# Side-chain swaps in a minibinder against an NTF2 fold immunity protein

The target is an NTF2 fold immunity protein domain-containing protein from Bacteroidota.

Target sequence: MNIEKYTFDSIPDAERTAEETVTEFVIVYNRWAKECHNLIVDDREKLNELTPQGSVARETLKEIYKKYCTSKNRQYHRTGTGYFFYGGTYKGGTAIESCTELYKNEVMIQTEKIKNFSPAKRYLVVKQGQVWKIDGVESLSGNGVWEFDIL

Starting minibinder: MSPEEKARRILELRRRLVEVLRERGPGLDVLREVAEELVSVYRELGMSVDPEEAEEIVEEAGLEDPEEFVDAVMNAQHRADARWVKEQEER

Co-folded model of the target and the binder:
């Protein structure tokens, strides 16, 4: 697993829009998740956090968050568990359906729903200095309520 | 709970859910309800549902296309995980 496969550097960070930040994050995350899935297809323990592959996958994800997301202390890691490798939310669409300014330097970006059980998502994106960063994500529940989701 | 008790409860659950799918058919509401119950019971047992297990249930019910039920199960599992994460971060 190589970090360069999971970065999308065609646009300099300070030139990237909020929409591009969401789009690039989803593309890069989906590549990482697919690679993790491929590593465990015949042995779920390959991505145990104690293995070399699990350690690299975890560090790669931290670098993805560092590039695209705010520096919150996120207390969970998705490496080493099978459930996030099978999540339909990582097959989500990248098409932007809306971008709504909440405040100066703060926007909400909603992406498309692509399958009946792959919910629509909305991303809170904030500008820190000259760089747009994702601060959180929510998914639309079956009851029409936006609920907390895992980045 | 012992491994034998978990296995028995899983077998009973799966048999019942297969019958629900056979009787009610694979409408989206039925898929969601079955997926949510499957995930809920597995989580009570400290377990996660694999895509292959979701596929097996669809096949046993005699349904041709497992993809949408697999998506429903994985979504239900993801939602439960997200709720758990939120609780940990609010502590």
């Amino acid at each position: 697993m190589n970090i360069e496969k999971y970065t999308f550097d065609s646009i300099p960070d300070a030139e990237r829009t909020a929409e591009e930040t969401v789009t690039e994050f989803v593309i890069v995350y989906n590549r990482w998740a697919k690679e993790c899935h491929n590593l465990i297809v015949d042995d779920r323990e390959k991505l145990n956090e104690l293995t070399p592959q699990g350690s690299v996958a975890r560090e790669t994800l931290k670098e993805i968050y560092k590039k695209y997301c705010t520096s919150k202390n996120r207390q969970y890691h998705r490496t080493g568990t099978g459930y996030f490798f099978y999540g339909g939310t990582y097959k989500g669409g990248t098409a932007i359906e809306s971008c709504t300014e909440l405040y100066k330097n703060e926007v909400m970006i909603q992406t498309e729903k692509i399958k009946n059980f792959s919910p629509a998502k909305r991303y809170l994106v904030v500008k820190q200095g000259q760089v747009w960063k994702i601060d959180g994500v929510e998914s639309l529940s079956g009851n029409g309520v936006w609920e907390f989701d895992i980045l | 709970m012992s491994p034998e008790e978990k296995a028995r409860r899983i077998l009973e659950l799966r048999r019942r859910l297969v019958e629900v799918l056979r009787e009610r058919g694979p409408g989206l509401d039925v898929l969601r309800e079955v997926a949510e119950e499957l995930v809920s019971v597995y989580r009570e047992l400290g377990m996660s549902v694999d895509p292959e297990e979701a596929e097996e249930i669809v096949e046993e019910a005699g349904l041709e296309d497992p993809e949408e039920f697999v998506d429903a199960v994985m979504n239900a599992q993801h939602r439960a995980d997200a709720r758990w994460v939120k609780e940990q971060e609010e502590r």

Every structure here, and every gain, loss or tie in binding, is computed rather than measured.

## L28F + E67Q + A72I + Q77E

This mutant is predicted to be far looser than the parent sequence, here the starting design. In the parent, binder Leu28 and Ala72 lie against target Phe117, binder Glu67 pairs with target Lys115, and binder Gln77 rests on target Tyr83. The mutant has no reliable placement. Isoleucine may crowd Phe117, but any of the swaps could be responsible, and none is kept.

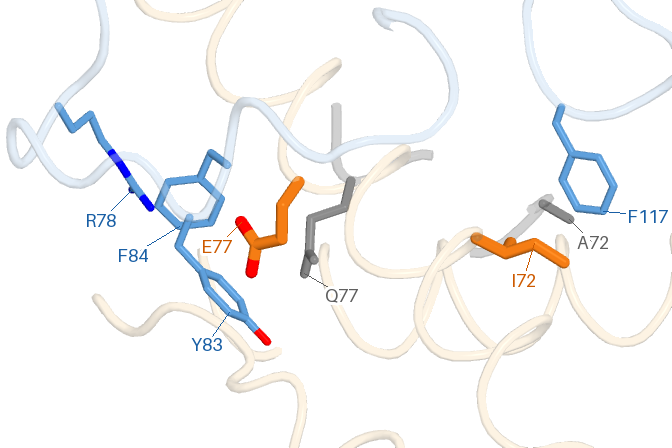
Q77E and A72I near target Arg78, Tyr83, Phe84 and Phe117, with old side chains gray, new ones orange and target residues blue. Throughout, dashed lines are the polar contacts of just the one model drawn; some don't hold up in repeat predictions, and the text doesn't count them.

## E89R

Once E89R is in the sequence, predicted affinity is lower. Binder Glu89, late in helix 4, only grazes target Gln75 and Phe148, whereas arginine lies against Phe148. That added contact does not explain the loss. The parent sequence stays.

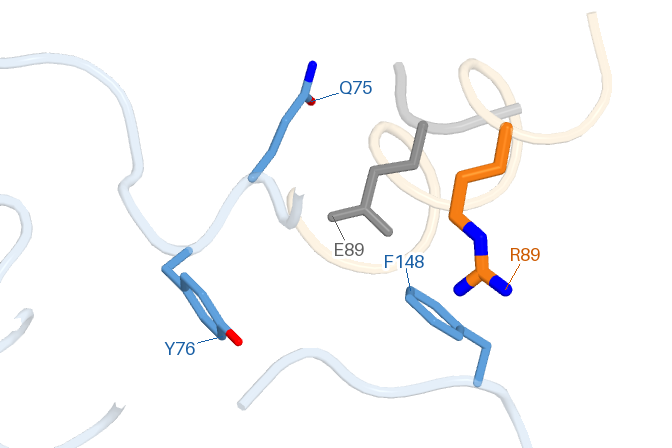
E89R beside target Gln75, Tyr76 and Phe148.

## L28V + E67D + A82Y

This mutant's modelled engagement with the target fades sharply, and it is dropped. The swaps shorten the binder side chains reaching target Asn116, Phe117 and Lys115, and put a ring where binder Ala82 meets target Ile150. Tyrosine may not fit there, though without a credible complex that remains a guess.

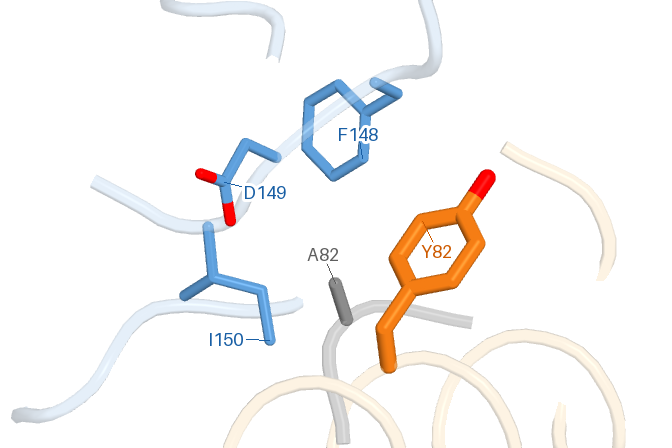
A82Y beside target Phe148, Asp149 and Ile150.

## L28P + A61S + Q77M

Predicted binding is about indistinguishable from that of the parent sequence, which stays. In binder helix 2, Pro28 keeps leucine's contact with target Asn116 but loses Phe117, as does binder Asn75. Binder Met77 lies on target Tyr86 instead of Tyr83, and binder position 61 makes no lasting contact either way. The lost packing may be dispensable, or offset by the methionine.

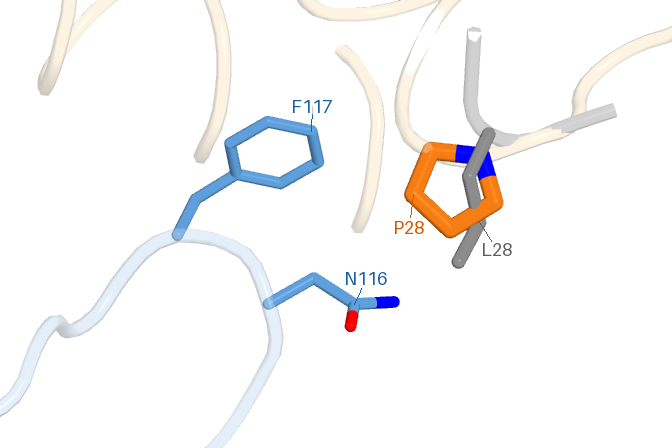
L28P beside target Asn116 and Phe117.

## L28Q + S48V + D50N + E89D

With these swaps in place, affinity is expected to be lower. Binder Gln28 keeps leucine's partners, and positions 48 and 89 remain marginal. The clearest change is in a binder loop, where Asn50 gives up aspartate's salt bridge to target Arg44. Binder Pro51 and Gln77 also leave target Tyr86 and Tyr83. Removing the charge may loosen that loop, although D50N is not tested alone. The set is discarded.

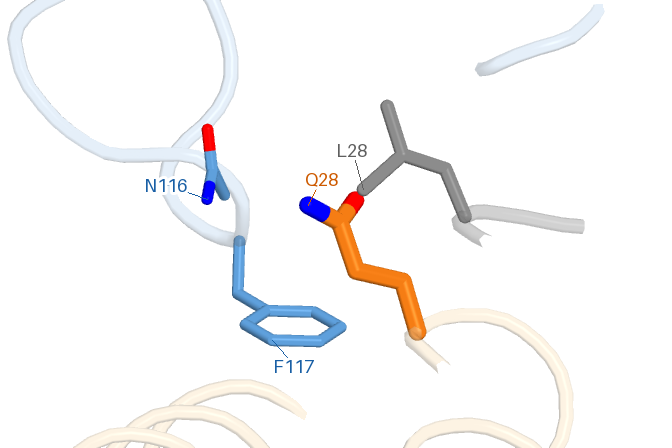
L28Q beside target Asn116 and Phe117.

## A72V + M74L + V85W

Computed engagement falls steeply for this mutant, so the parent sequence stands. All three sites are on binder helix 4: Ala72 meets target Phe117, Met74 meets target Tyr86, and Val85 nestles among target Tyr76, Phe148 and Ile150. No dependable binding mode survives. Tryptophan may overfill the valine's niche, but extra bulk at position 72 is also suspect.

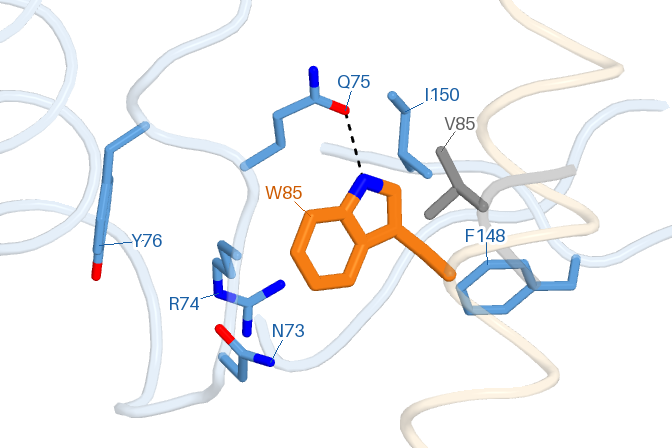
V85W among target Tyr76, Phe148 and Ile150.

## E52A

E52A is predicted to bind about as tightly as the parent sequence. Glu52, on binder helix 3, forms a salt bridge with target Arg44, which alanine hardly reaches. Packing against target Tyr86 and Tyr83 goes too. These contacts seem to be worth little, perhaps partly because water competes for exposed charges. The swap is not adopted here.

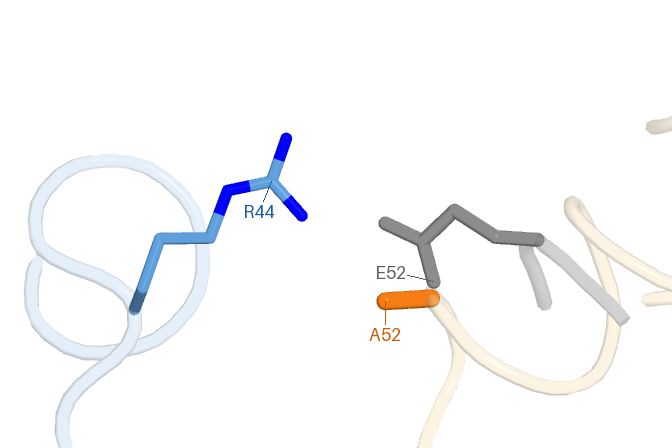
E52A beside target Arg44.

## D50K + E52D + A72K

Once these swaps are in, computed affinity is far lower. Binder Asp50 and Glu52 both pair with target Arg44 in the parent; the mutant reverses one charge, shortens the other side chain and puts lysine where binder Ala72 meets target Phe117. Repulsion and the cost of burying a charge are both plausible, but the complex is too uncertain to tell. Nothing carries forward.

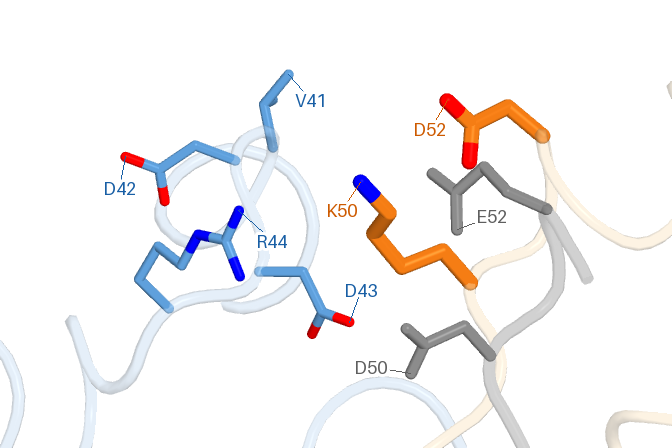
D50K and E52D near target Val41, Asp42, Asp43 and Arg44.

## Q77R

The Q77R mutant's predicted engagement remains about steady. On binder helix 4, arginine trades glutamine's contact with target Tyr83 for one with Tyr86, just as methionine did. This suggests that a long side chain can lean on either ring with little consequence. The parent sequence keeps glutamine.

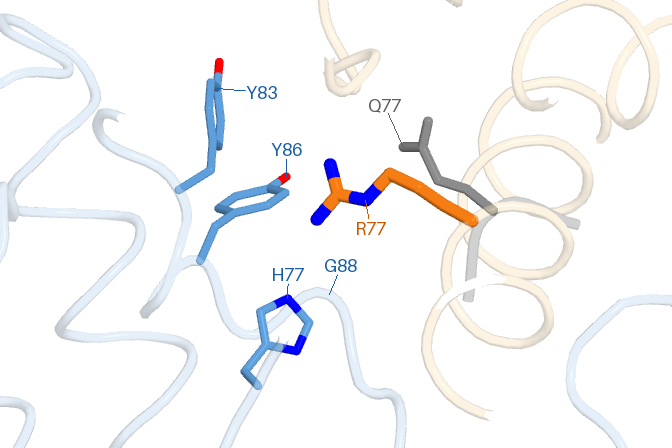
Q77R near target His77, Tyr83, Tyr86 and Gly88.

## E52A + H78N + E89R

This mutant is predicted to be tighter, and it becomes the parent sequence. Binder Asn78 keeps histidine's hydrogen bond to target Asp149 but sheds its packing on Tyr90 and Ile150. Binder Ala52 gives up target Arg44 and brushes Ile40 and Val41, while binder Arg89 settles on target Phe148.

The whole binder shifts. Its Pro51 reaches target His37, and its Asp71 exchanges a salt bridge to target Lys115 for hydrogen bonding with Ser118. Binder Gln77 and Arg79 release target Tyr83 and Glu147. Alone, E52A is neutral and E89R unfavorable, so the gain may come from H78N or from the way the swaps together reseat the binder.

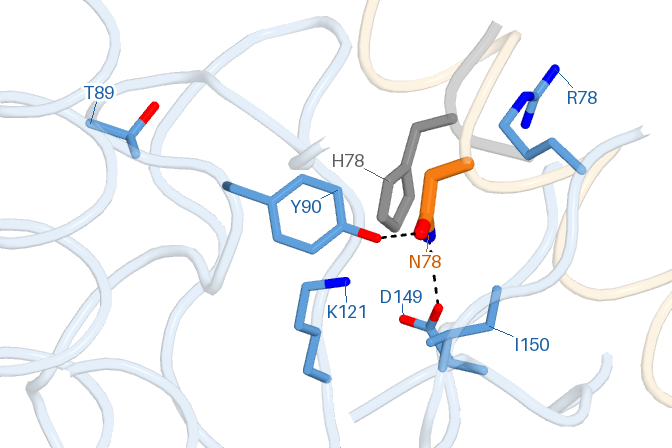
H78N among target Arg78, Tyr90, Asp149 and Ile150.

## E55Y

With E55Y in the sequence, modelled affinity is higher, and the swap is kept. Glu55, on binder helix 3, hydrogen-bonds to target His37; tyrosine instead packs against target Val41. Binder Pro51 and Ala52 also close onto target Ile40. Covering this hydrophobic stretch of target helix seems to outweigh both the loss of hydrogen bonding to target Ser118 and the approach of binder Arg14 to the like-charged target Arg44.

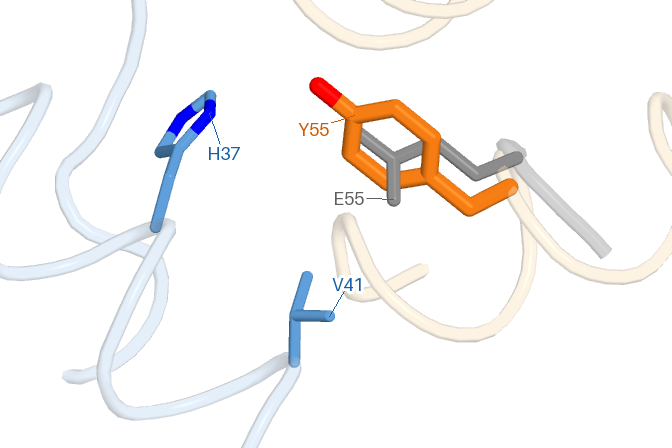
E55Y beside target His37 and Val41.

## M47L + N75M + R79Q + E87R

This mutant's computed engagement intensifies, and all four swaps enter the parent sequence. Of these binder positions, only 75 steadily touches the target. Asparagine there lies on target Phe117 and hydrogen-bonds to its backbone; methionine forgoes that bond and spans Phe117 and Pro119, a nonpolar surface suited to a flexible, greasy chain.

Elsewhere, binder Tyr55 gains a hydrogen bond to target His37, and binder Met74 and Asp81 reach target Gly88 and Phe84. Binder Arg14 moves away from target Arg44, while binder Ala52 eases off target Ile40. N75M is the most direct explanation, but the other swaps may contribute.

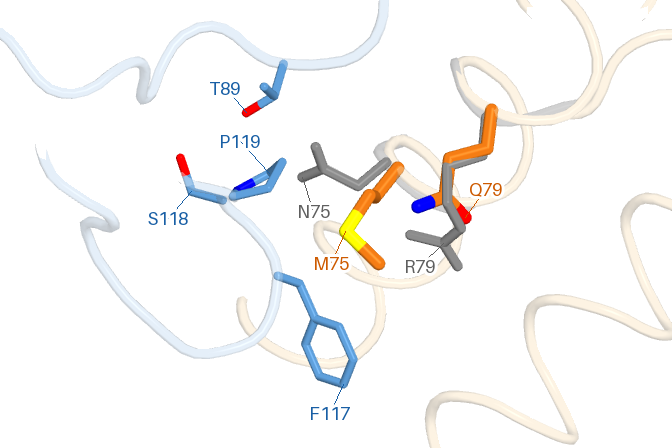
N75M and R79Q with target Thr89, Phe117, Ser118 and Pro119.

## A52L + A72L + A82M

The prediction is for far looser binding than the parent sequence, which stays. Binder Ala52 skims target Ile40 and Val41, Ala72 sits against target Phe117, and Ala82 against target Phe148 and Ile150. Enlarging all three leaves no convincing placement. The helix 4 alanines may be useful precisely because they let the helix lie close.

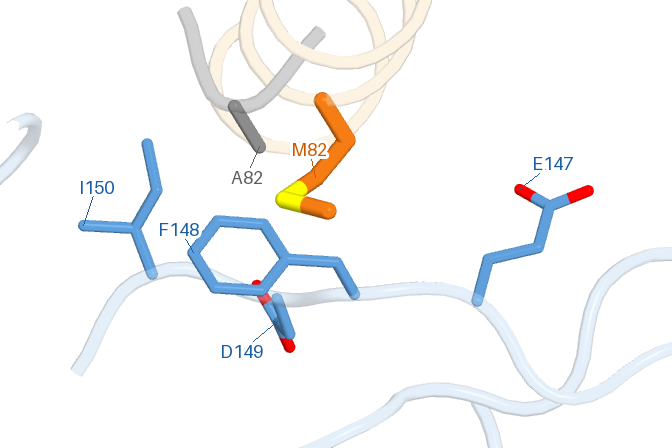
A82M beside target Glu147, Phe148, Asp149 and Ile150.

## S48A + Y55W + V85E

Once these swaps are made, expected affinity is far lower. Binder Trp55 loses tyrosine's hold on target His37 and Val41. Binder Glu85 retains target Phe148 but not valine's other partners, Tyr76, Phe84 and Ile150, as one might expect of a charge in a hydrophobic niche. Binder position 48 stays peripheral. The binder shifts and also loses packing at target Ile40 and Gly88. Either Y55W or V85E could drive this, and the set is dropped.

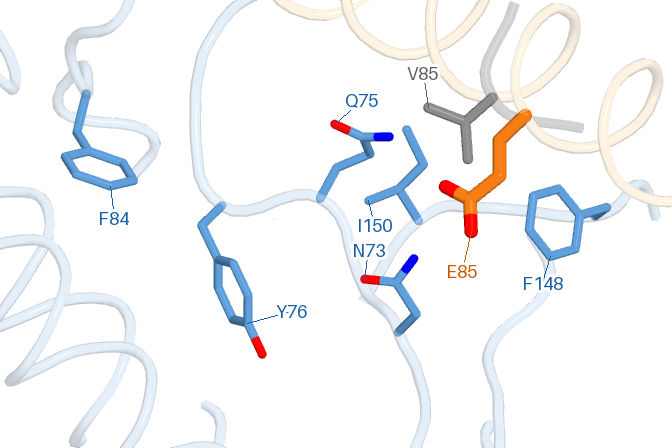
V85E among target Tyr76, Phe84, Phe148 and Ile150.

## L31Q + E68Q + M75I

This mutant's predicted engagement weakens greatly, and it is not kept. All three swaps surround target Phe117. Binder Gln31 scarcely reaches the ring that leucine packed against, and binder Gln68 keeps the ring but loses the hydrogen bond to target Asn116. Binder Ile75 also keeps it, touching target Ser118 in place of Pro119. The fit around this loop apparently erodes, though the individual costs cannot be separated.

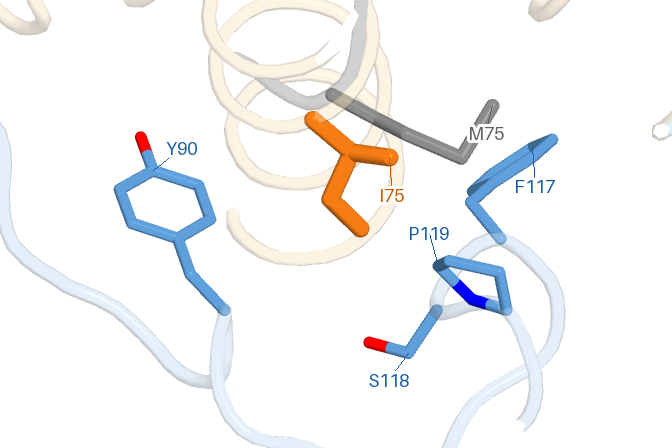
M75I near target Tyr90, Phe117, Ser118 and Pro119.

## M47L + E52A + E55Y + N75M + H78N + R79Q + E87R + E89R

The best design overall carries these eight swaps. It is predicted to bind far better than the start, with a confidently modelled interface.

Final sequence: MSPEEKARRILELRRRLVEVLRERGPGLDVLREVAEELVSVYRELGLSVDPAEAYEIVEEAGLEDPEEFVDAVMMAQNQADARWVKRQRER

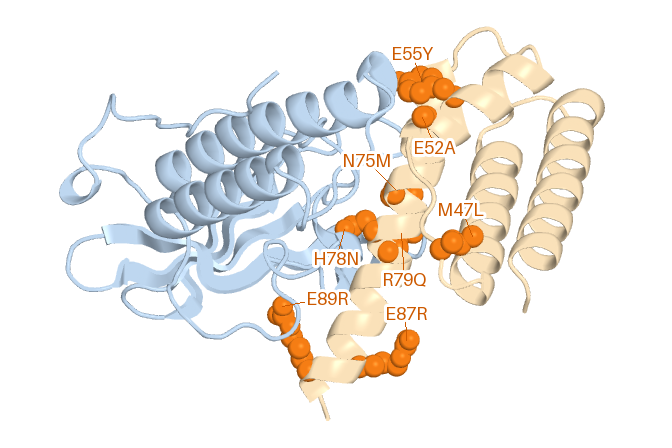
The final complex, with the target pale blue, the binder pale orange and side chains that differ from the start as orange spheres.

The predictions favor a binder that covers three largely nonpolar patches. Around target Phe117, that means hydrophobic binder residues at Leu31, Ala72 and Met75, the last extending to target Pro119, with binder Glu68 hydrogen-bonding to target Asn116. Against target Tyr76, Phe84, Phe148 and Ile150, it means compact, uncharged side chains such as binder Ala82 and Val85. On the target helix bearing His37, Ile40 and Val41, it means binder Pro51 and Tyr55, whose ring packs while its hydroxyl can hydrogen-bond. Only that tyrosine's benefit is shown by a single swap.

Polar contacts complete the modelled interface: binder Asn78 with target Arg78 and Asp149, binder Glu67 and Asp71 with target Lys91, and binder Arg83 with target Glu147. In the starting design, binder position 77 tolerates arginine, and the salt bridge from position 52 is expendable.

The predictions disfavor added bulk at binder positions 72 and 82, a large ring or a charge at 85, tryptophan at 55, and disturbing the side chains around target Phe117. Each warning rests on combined swaps, but together they point to small side chains where helix 4 lies close, and longer ones where there is nonpolar surface left to reach.